# Antibody variants against a clostridial DUF559 protein

The target is a DUF559 domain-containing protein from Clostridia: MDEKKQYIHNKQLVSYAKKLRSQMTDEERKLWYCYLKEYPVRFIRQKVLFKYIADFYCPKAKLVIELDGSQHYEEKEMEYDKERTAFLNSKGIMVLRFTNSSIHNEFRNVCEYIEQTVNKRMENISYKAE

Our starting binder is an antibody Fv: VH: QVQLVQSGAEVKKPGSSVKVSCKASGGIFSEYFIHWVRQAPGQGLEWMGEIIVMYGETDYNQRFKGRVTITADESTSTAYMELSSLRSEDTAVYYCARTLHSSPYRAFDIWGQGTLVTVSS VL: DIVMTQTPLSLSVTPGQPASISCRSSQSERFPNFKQEVHWYLQKPGQSPQLLIYETSNRASGVPDRFSGSGSGTDFTLKISRVEAEDVGVYYCMQFLGNRYTFGQGTKLEIK

Computed backbone of the complex, before any changes:
Amino acid sequence: MDEKKQYIHNKQLVSYAKKLRSQMTDEERKLWYCYLKEYPVRFIRQKVLFKYIADFYCPKAKLVIELDGSQHYEEKEMEYDKERTAFLNSKGIMVLRFTNSSIHNEFRNVCEYIEQTVNKRMENISYKAE
Amino acid sequence: QVQLVQSGAEVKKPGSSVKVSCKASGGIFSEYFIHWVRQAPGQGLEWMGEIIVMYGETDYNQRFKGRVTITADESTSTAYMELSSLRSEDTAVYYCARTLHSSPYRAFDIWGQGTLVTVSS
Amino acid sequence: DIVMTQTPLSLSVTPGQPASISCRSSQSERFPNFKQEVHWYLQKPGQSPQLLIYETSNRASGVPDRFSGSGSGTDFTLKISRVEAEDVGVYYCMQFLGNRYTFGQGTKLEIK
């Protein structure tokens, strides 16, 4: 059991997550402060999940929300996102992605979609536990 | 078995500060939210603030703005609450309580035993 | 400011009889498709609070089935079907709303 190596790895991810939390983009700030922070079902910013850091995570719905900017134009970054999503999906975690444009131009629709997704996820997880 | 054990009672003078500790055992401390709640004699419960232990990030009840500092030390599995500029009205029992970081519920499921802080001249 | 109002503030019950405690929130949930939820705590004499009910109606681990919670909108109720001597103490409701945790004033339950 390599607990010391895993502890050191998690500590580095937590340190990076702390930096990301203090350096939120305008879109992340809008979604957090205008909607997710007061959401009745808790969301957590820059959540360390296994070897990844999620922009927002809802534990009850096992739901990751990611805000993708224009910098996702590189093929290597798109392949990393596919691998990340597949890994999280294999752990029962759903990933929703929104563009920065949708945060600016379609914010109400984004919030409605999140709400509907959270509700549906909580129903499915509850049935599965029974 | 998860426990939160707090530091002992304190007697303080007005204008000073107090720092109460809350040591966790039996679980994974980094996964906790630690809340601080106080109870003045004969009064109800008042939420003071919280810390996300993993990130060290805090949220405070605005009624205590500028006087409360909540911290956590993962190496000792201990959270702290420091209240400054003490007044006689701050005489109370101070509780720490937790929720799990990954828990969907905002309920406080484990509480410390409480720390009496008496502010008198 | 959000206020949680408990009724009654004090109650005396003969052992074996039922008890009912109300909790009302001064504000509605801002997200209309989500139910408001409260949590209930018991503080026995000389002890710290302990969780009884979470998310309105779910009993915490080890809590007897004579305790039940219900509610809708801004109105919530804790019921004890048959009060026992060990149930003495102060009952608090709590809600997370408006990015803060708010407790009710407490309801003291005594045995006649």

The site we will look at centres on target loop residues Y39 to R42 and I44 to Q46. Around them, helices present R21, E38, K60 and E115, and a strand adds K47. Binder residues carry HC or LC for the heavy or light chain, numbered sequentially along each.

Every structure and binding outcome here is computed, and none is measured. Each variant is compared with the working design, meaning the best so far. At first that is the starting Fv, which the model cannot place reliably on the target.

## LC F31L/N99Q

LC F31L/N99Q leaves the predicted hold on the target looser. The replacements sit in CDR-L1 and CDR-L3, but neither design has a trustworthy pose, so contacts cannot tell us why. We keep the starting design.

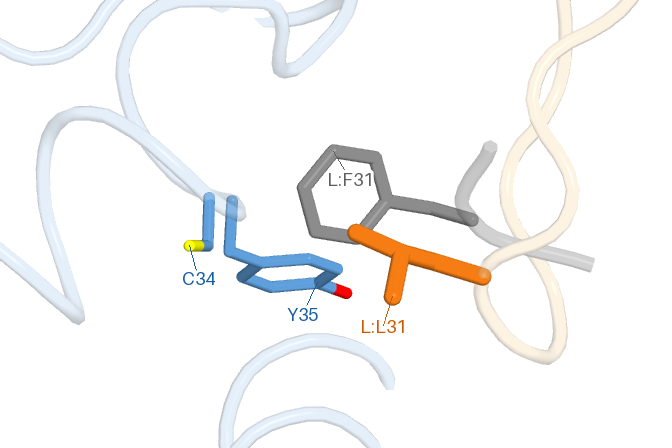
LC F31L near target C34 and Y35, with the old binder laid onto the new pose, the old side chain gray, the new one orange and target residues blue. Each close-up shows one of several predicted models, with close polar atoms joined by dashes; the description keeps to bonds found in a majority of the models.

## HC H101I

Now take HC H101I, which improves predicted affinity. The binder acquires a credible pose, with this CDR-H3 isoleucine resting against target I44 and K47. A branched hydrocarbon plausibly suits I44 and the aliphatic stem of the lysine better than polar histidine does. This becomes the working design.

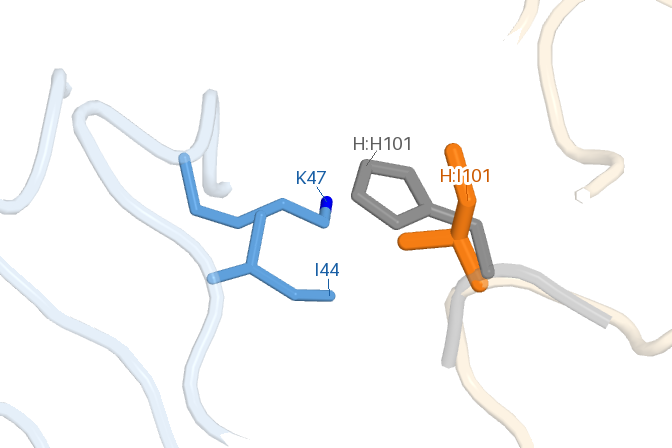
HC H101I with target I44 and K47.

## HC I52V

HC I52V makes modelled binding weaker. In CDR-H2, the isoleucine just grazes target R21 and I44, while valine, one carbon smaller, keeps no lasting contact. HC Y55 now leans on target I44, apparently without making up the difference. The extra reach seems useful, and isoleucine stays.

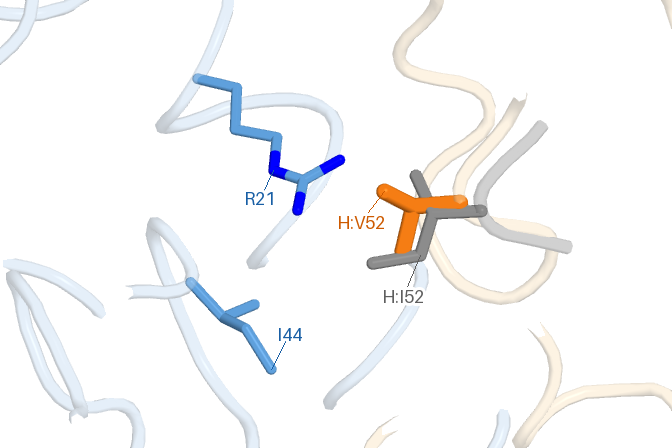
HC I52V with target R21 and I44.

## LC P32K

With LC P32K, the computed hold is looser than the working design's. Proline and lysine both only brush target E115, with no salt bridge from the lysine, so the contacts do not explain the result. The proline, which we keep, may help shape CDR-L1.

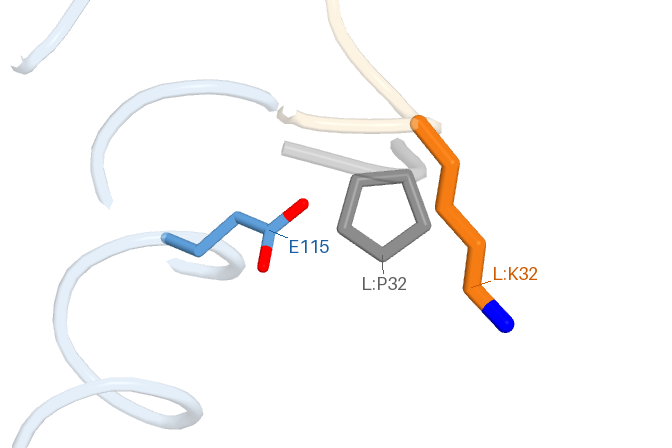
LC P32K with target E115.

## LC F34L/R59G

Consider LC F34L/R59G, which weakens predicted affinity. In CDR-L1, LC F34 lies against target P40 and V41, and leucine keeps both and adds Y39. In CDR-L2, glycine gives up the faint contact of LC R59 with target E130. The cost could come from either replacement, and we adopt neither.

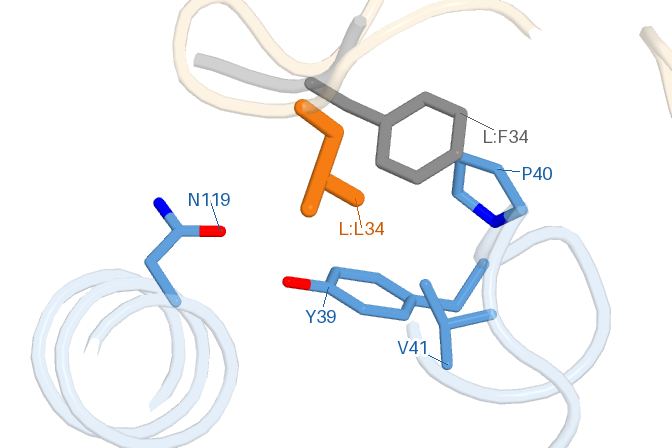
LC F34L with target Y39, P40, V41 and N119.

## HC E57P/LC F31W

HC E57P/LC F31W makes predicted binding much weaker, and the pose becomes uncertain. In the working design, HC E57 in CDR-H2 forms salt bridges with target R21 and R45, while LC F31 nestles among target Y35, E38, Y39 and P40. Proline removes the charge and constrains the backbone, and tryptophan may be too large for its niche. Either could be responsible, and both are set aside.

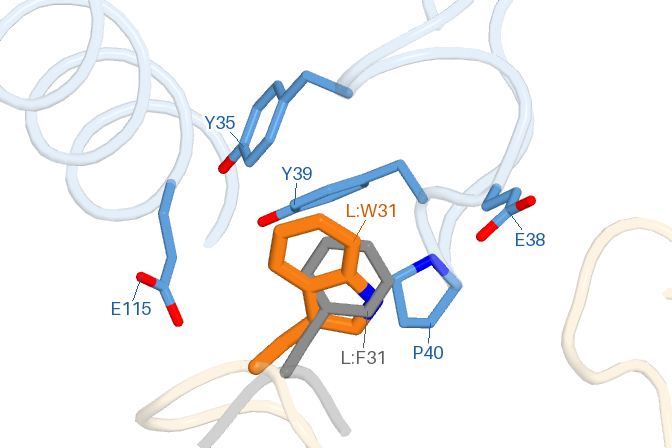
LC F31W with target Y35, E38, Y39, P40 and E115.

## LC N33I

LC N33I leaves the modelled hold far looser. This CDR-L1 asparagine sits against target E115 and hydrogen-bonds to it through both side chain and backbone. With isoleucine, the binder has no dependable placement. A hydrocarbon side chain cannot donate a hydrogen bond, which probably matters beside a carboxylate. We keep asparagine.

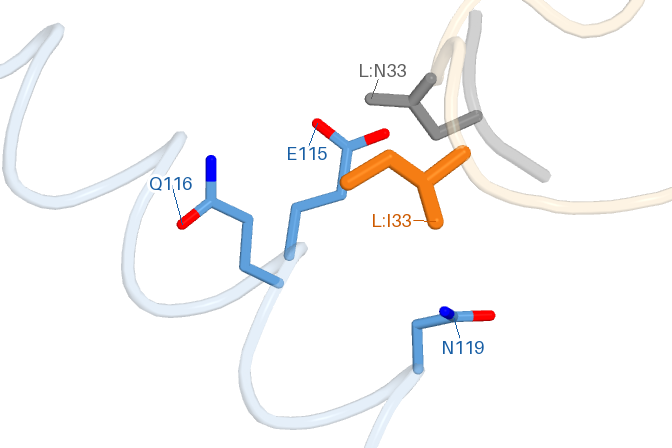
LC N33I with target E115, Q116 and N119.

## LC L97F

Turn to LC L97F, which greatly improves predicted affinity. The CDR-L3 leucine has no consistent contact, whereas phenylalanine meets target P40, and aromatic rings often stack well on proline.

The pose also shifts. LC R30 gains a hydrogen bond to the backbone of target C34, LC F34 reaches target M122, and LC F96 meets target V41. Meanwhile, HC R106 loses its hydrogen bonds to the target backbone at Y39 and P40, and LC F31 leaves target E38. The benefit may therefore reflect the whole reseating as well as the ring itself. We carry LC F97 forward.

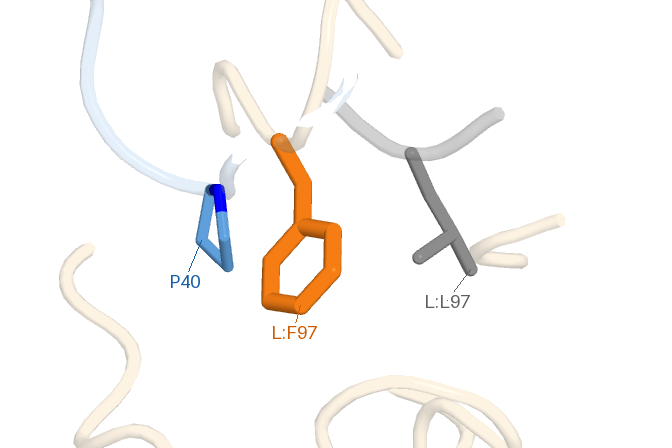
LC L97F with target P40.

## LC N99W

LC N99W makes computed binding much weaker. The asparagine only skims target K37 and E38, yet with tryptophan the model no longer settles on a pose. Perhaps a bulky ring fits poorly at this charged edge or distorts CDR-L3. The working design stands.

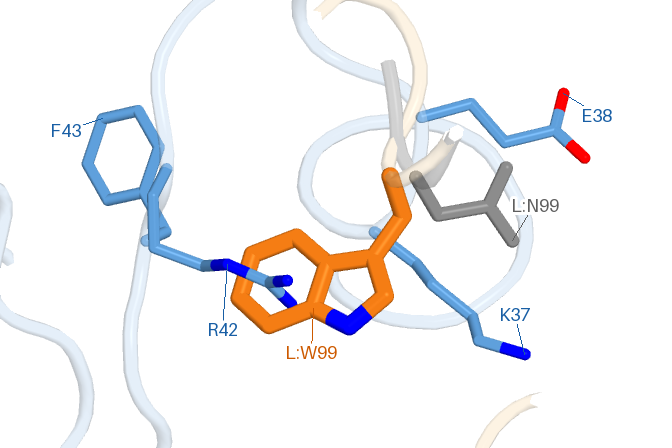
LC N99W laid onto the earlier design's pose, with target K37, E38, R42 and F43.

## LC G98L/Y101E

LC G98L/Y101E leaves the predicted hold far looser, with no reliable pose. Both original CDR-L3 residues make hydrogen bonds: LC G98 backbone to backbone with target P40, and LC Y101 with target R42. Leucine may obstruct the close approach of the backbones, and glutamate, despite its suitable charge, is shorter than tyrosine. We cannot separate the effects, and we keep neither replacement.

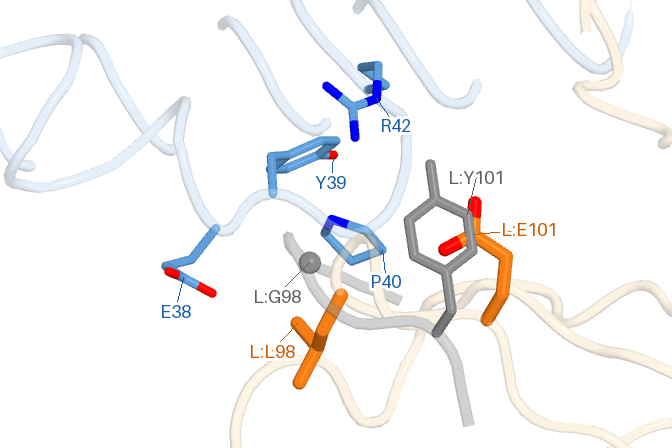
LC G98L/Y101E with target E38, Y39, P40 and R42.

## HC F33I/R106E

Look at HC F33I/R106E, which improves expected affinity. Both positions face target R42. In CDR-H1, isoleucine presses against it just as phenylalanine does. In CDR-H3, HC R106 puts a positive charge against that arginine, whereas glutamate forms a salt bridge with it. Trading repulsion for attraction is an appealing explanation, though no variant isolates it. Both replacements enter the working design.

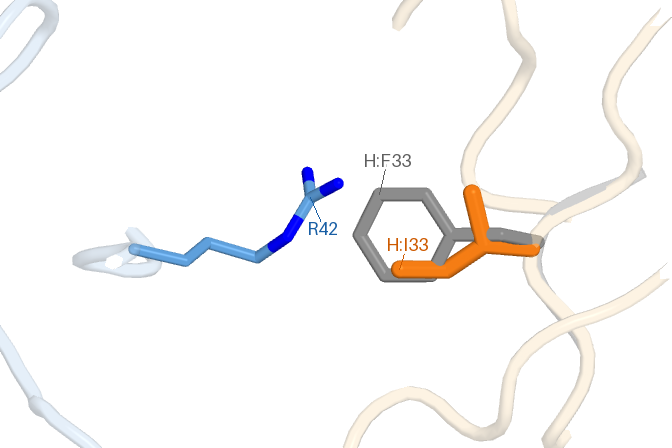
HC F33I with target R42.

## HC Y105D

HC Y105D makes predicted binding little different. Neither residue engages the target consistently from this CDR-H3 position, which probably explains why so large a chemical change matters so little. We stay with tyrosine.

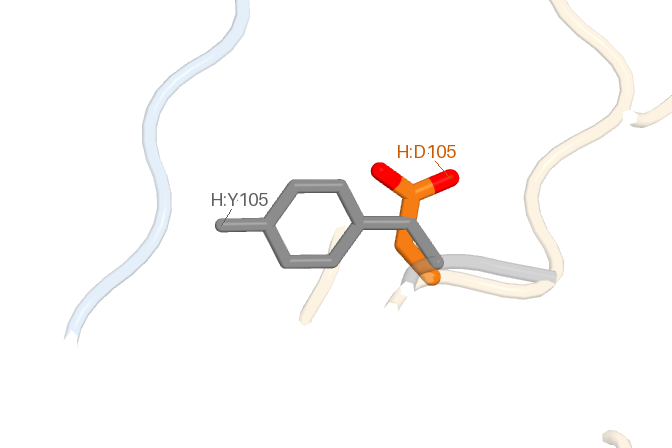
HC Y105D, with no target residue close enough to draw.

## HC P104E

HC P104E leaves the modelled hold about where it is. The CDR-H3 proline rests on target K60, while glutamate instead forms a salt bridge with target K62. One interaction may simply offset the other, so a new salt bridge need not be a gain. Proline stays.

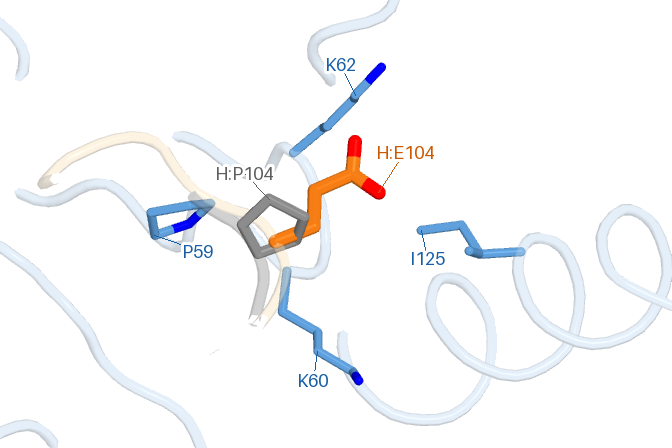
HC P104E with target P59, K60, K62 and I125.

## HC M54E/LC G98A

Now consider HC M54E/LC G98A, which weakens computed affinity. In CDR-H2, glutamate preserves the methionine's contact with target V14 and its backbone hydrogen bond to K18, and adds a salt bridge with K47. On the light chain, alanine touches target E38 but loses the glycine's backbone bond to P40.

Elsewhere, HC Y55 gives up its hydrogen bond to the backbone of target Q46 and meets V14, and HC E57 no longer lies against target R21. The lost hydrogen bonds may outweigh the new charge pair, but we cannot blame one replacement. Neither is kept.

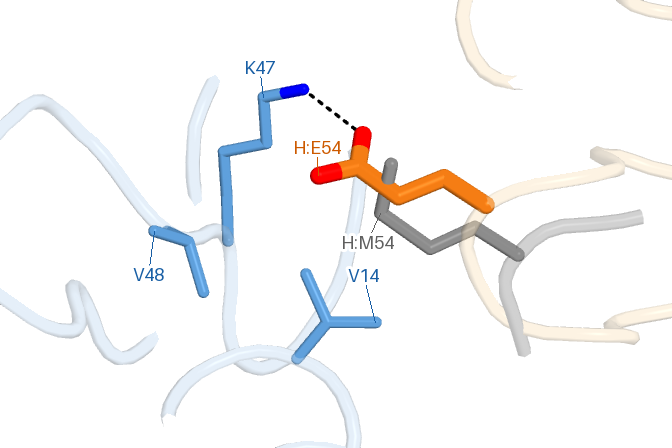
HC M54E with target V14, K47 and V48.

## LC G98S

LC G98S makes essentially no difference to predicted binding. Serine retains the backbone bond to target P40, and also touches E38 and hydrogen-bonds to its backbone. Against that, HC M54 loses its bond to target K18, and HC P104 leaves target K60. Gains and losses seem to balance. We keep glycine, although the position can evidently accept a small polar side chain.

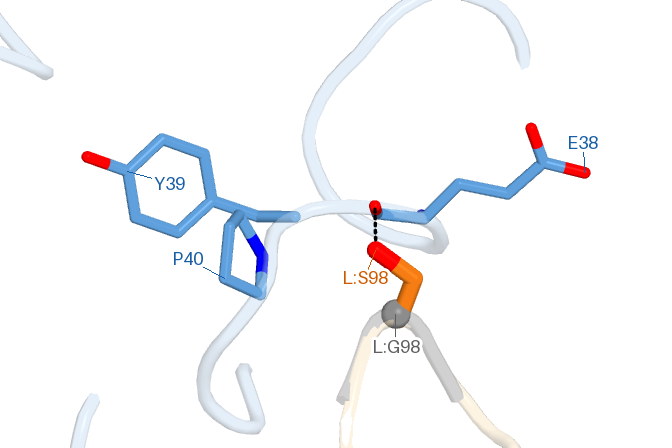
LC G98S with target E38, Y39 and P40.

## HC S103M/LC G98L

HC S103M/LC G98L leaves the expected hold far looser. In CDR-H3, serine and methionine alike only graze target P59. LC L98 has just glancing contact with target E38 and P40, without the backbone bond, and LC R30 loses its bond to target C34.

Among variants at LC 98, only serine visibly keeps the P40 bond, and only serine holds level. That suggests the bond matters, although alanine and leucine are never tried alone. The working design is unchanged.

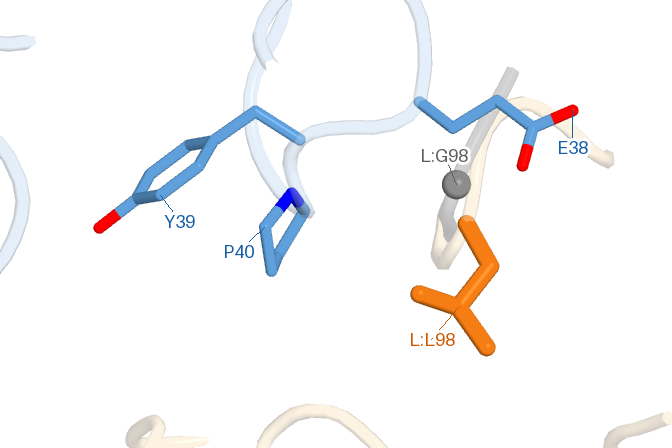
LC G98L with target E38, Y39 and P40.

## HC I33P

Take HC I33P, which weakens predicted affinity. Proline loses the isoleucine's contact with target R42. HC Y55 picks up target A17 but loses its bond to Q46, HC M54 loses its bond to target K18, and HC I101 parts from target K47. Such scattered losses suggest that proline in CDR-H1 disturbs the neighbouring loops. Isoleucine stays.

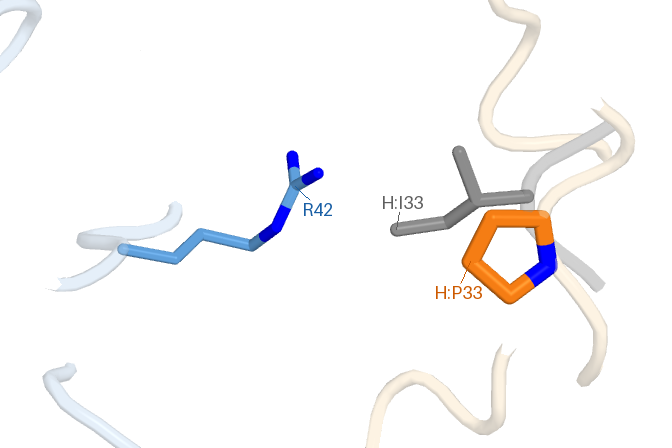
HC I33P with target R42.

## The resulting design and what the target favors

The best-ranked design carries HC F33I/H101I/R106E and LC L97F. It is predicted to bind far better than the start, with a confidently modelled interface.

Its sequence is: VH: QVQLVQSGAEVKKPGSSVKVSCKASGGIFSEYIIHWVRQAPGQGLEWMGEIIVMYGETDYNQRFKGRVTITADESTSTAYMELSSLRSEDTAVYYCARTLISSPYEAFDIWGQGTLVTVSS VL: DIVMTQTPLSLSVTPGQPASISCRSSQSERFPNFKQEVHWYLQKPGQSPQLLIYETSNRASGVPDRFSGSGSGTDFTLKISRVEAEDVGVYYCMQFFGNRYTFGQGTKLEIK

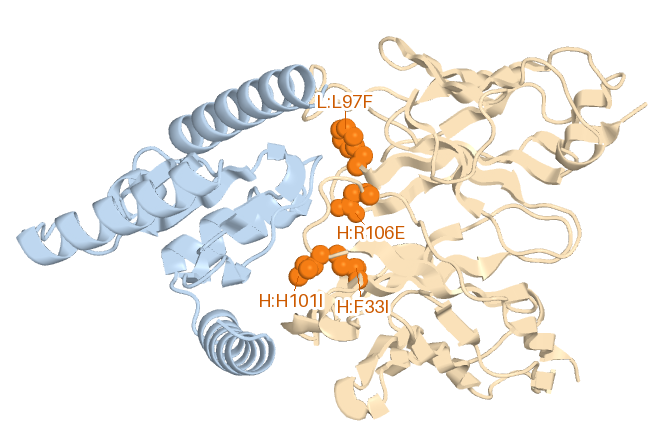
The whole final complex, with the target pale blue, the binder pale orange and side chains that differ from the start as orange spheres.

So what does this target want? Around its P40 and V41, the predictions favor aromatic rings, supplied by LC F31, F34, F96 and F97, with the most direct evidence for LC F97. They also favor glycine or serine at LC 98, keeping the backbone bond to target P40. Near target I44, they prefer isoleucine at both HC 101 and HC 52.

For the target's basic residues, the favored design supplies acids: HC E50 and E106 for R42, HC E57 for R21 and R45, and LC E55 for K60. Target R42 also receives nonpolar contact from HC I33 and a hydrogen bond from LC Y101, while target E38 pairs with LC R30. HC 104 and HC 105 tolerate acids without gaining from them.

The predictions argue for keeping LC P32 and N33, and against proline at HC 33 or tryptophan at LC 99. More tentatively, because the evidence comes from paired replacements, they discourage leucine at LC 98, proline at HC 57 and a positive charge facing target R42.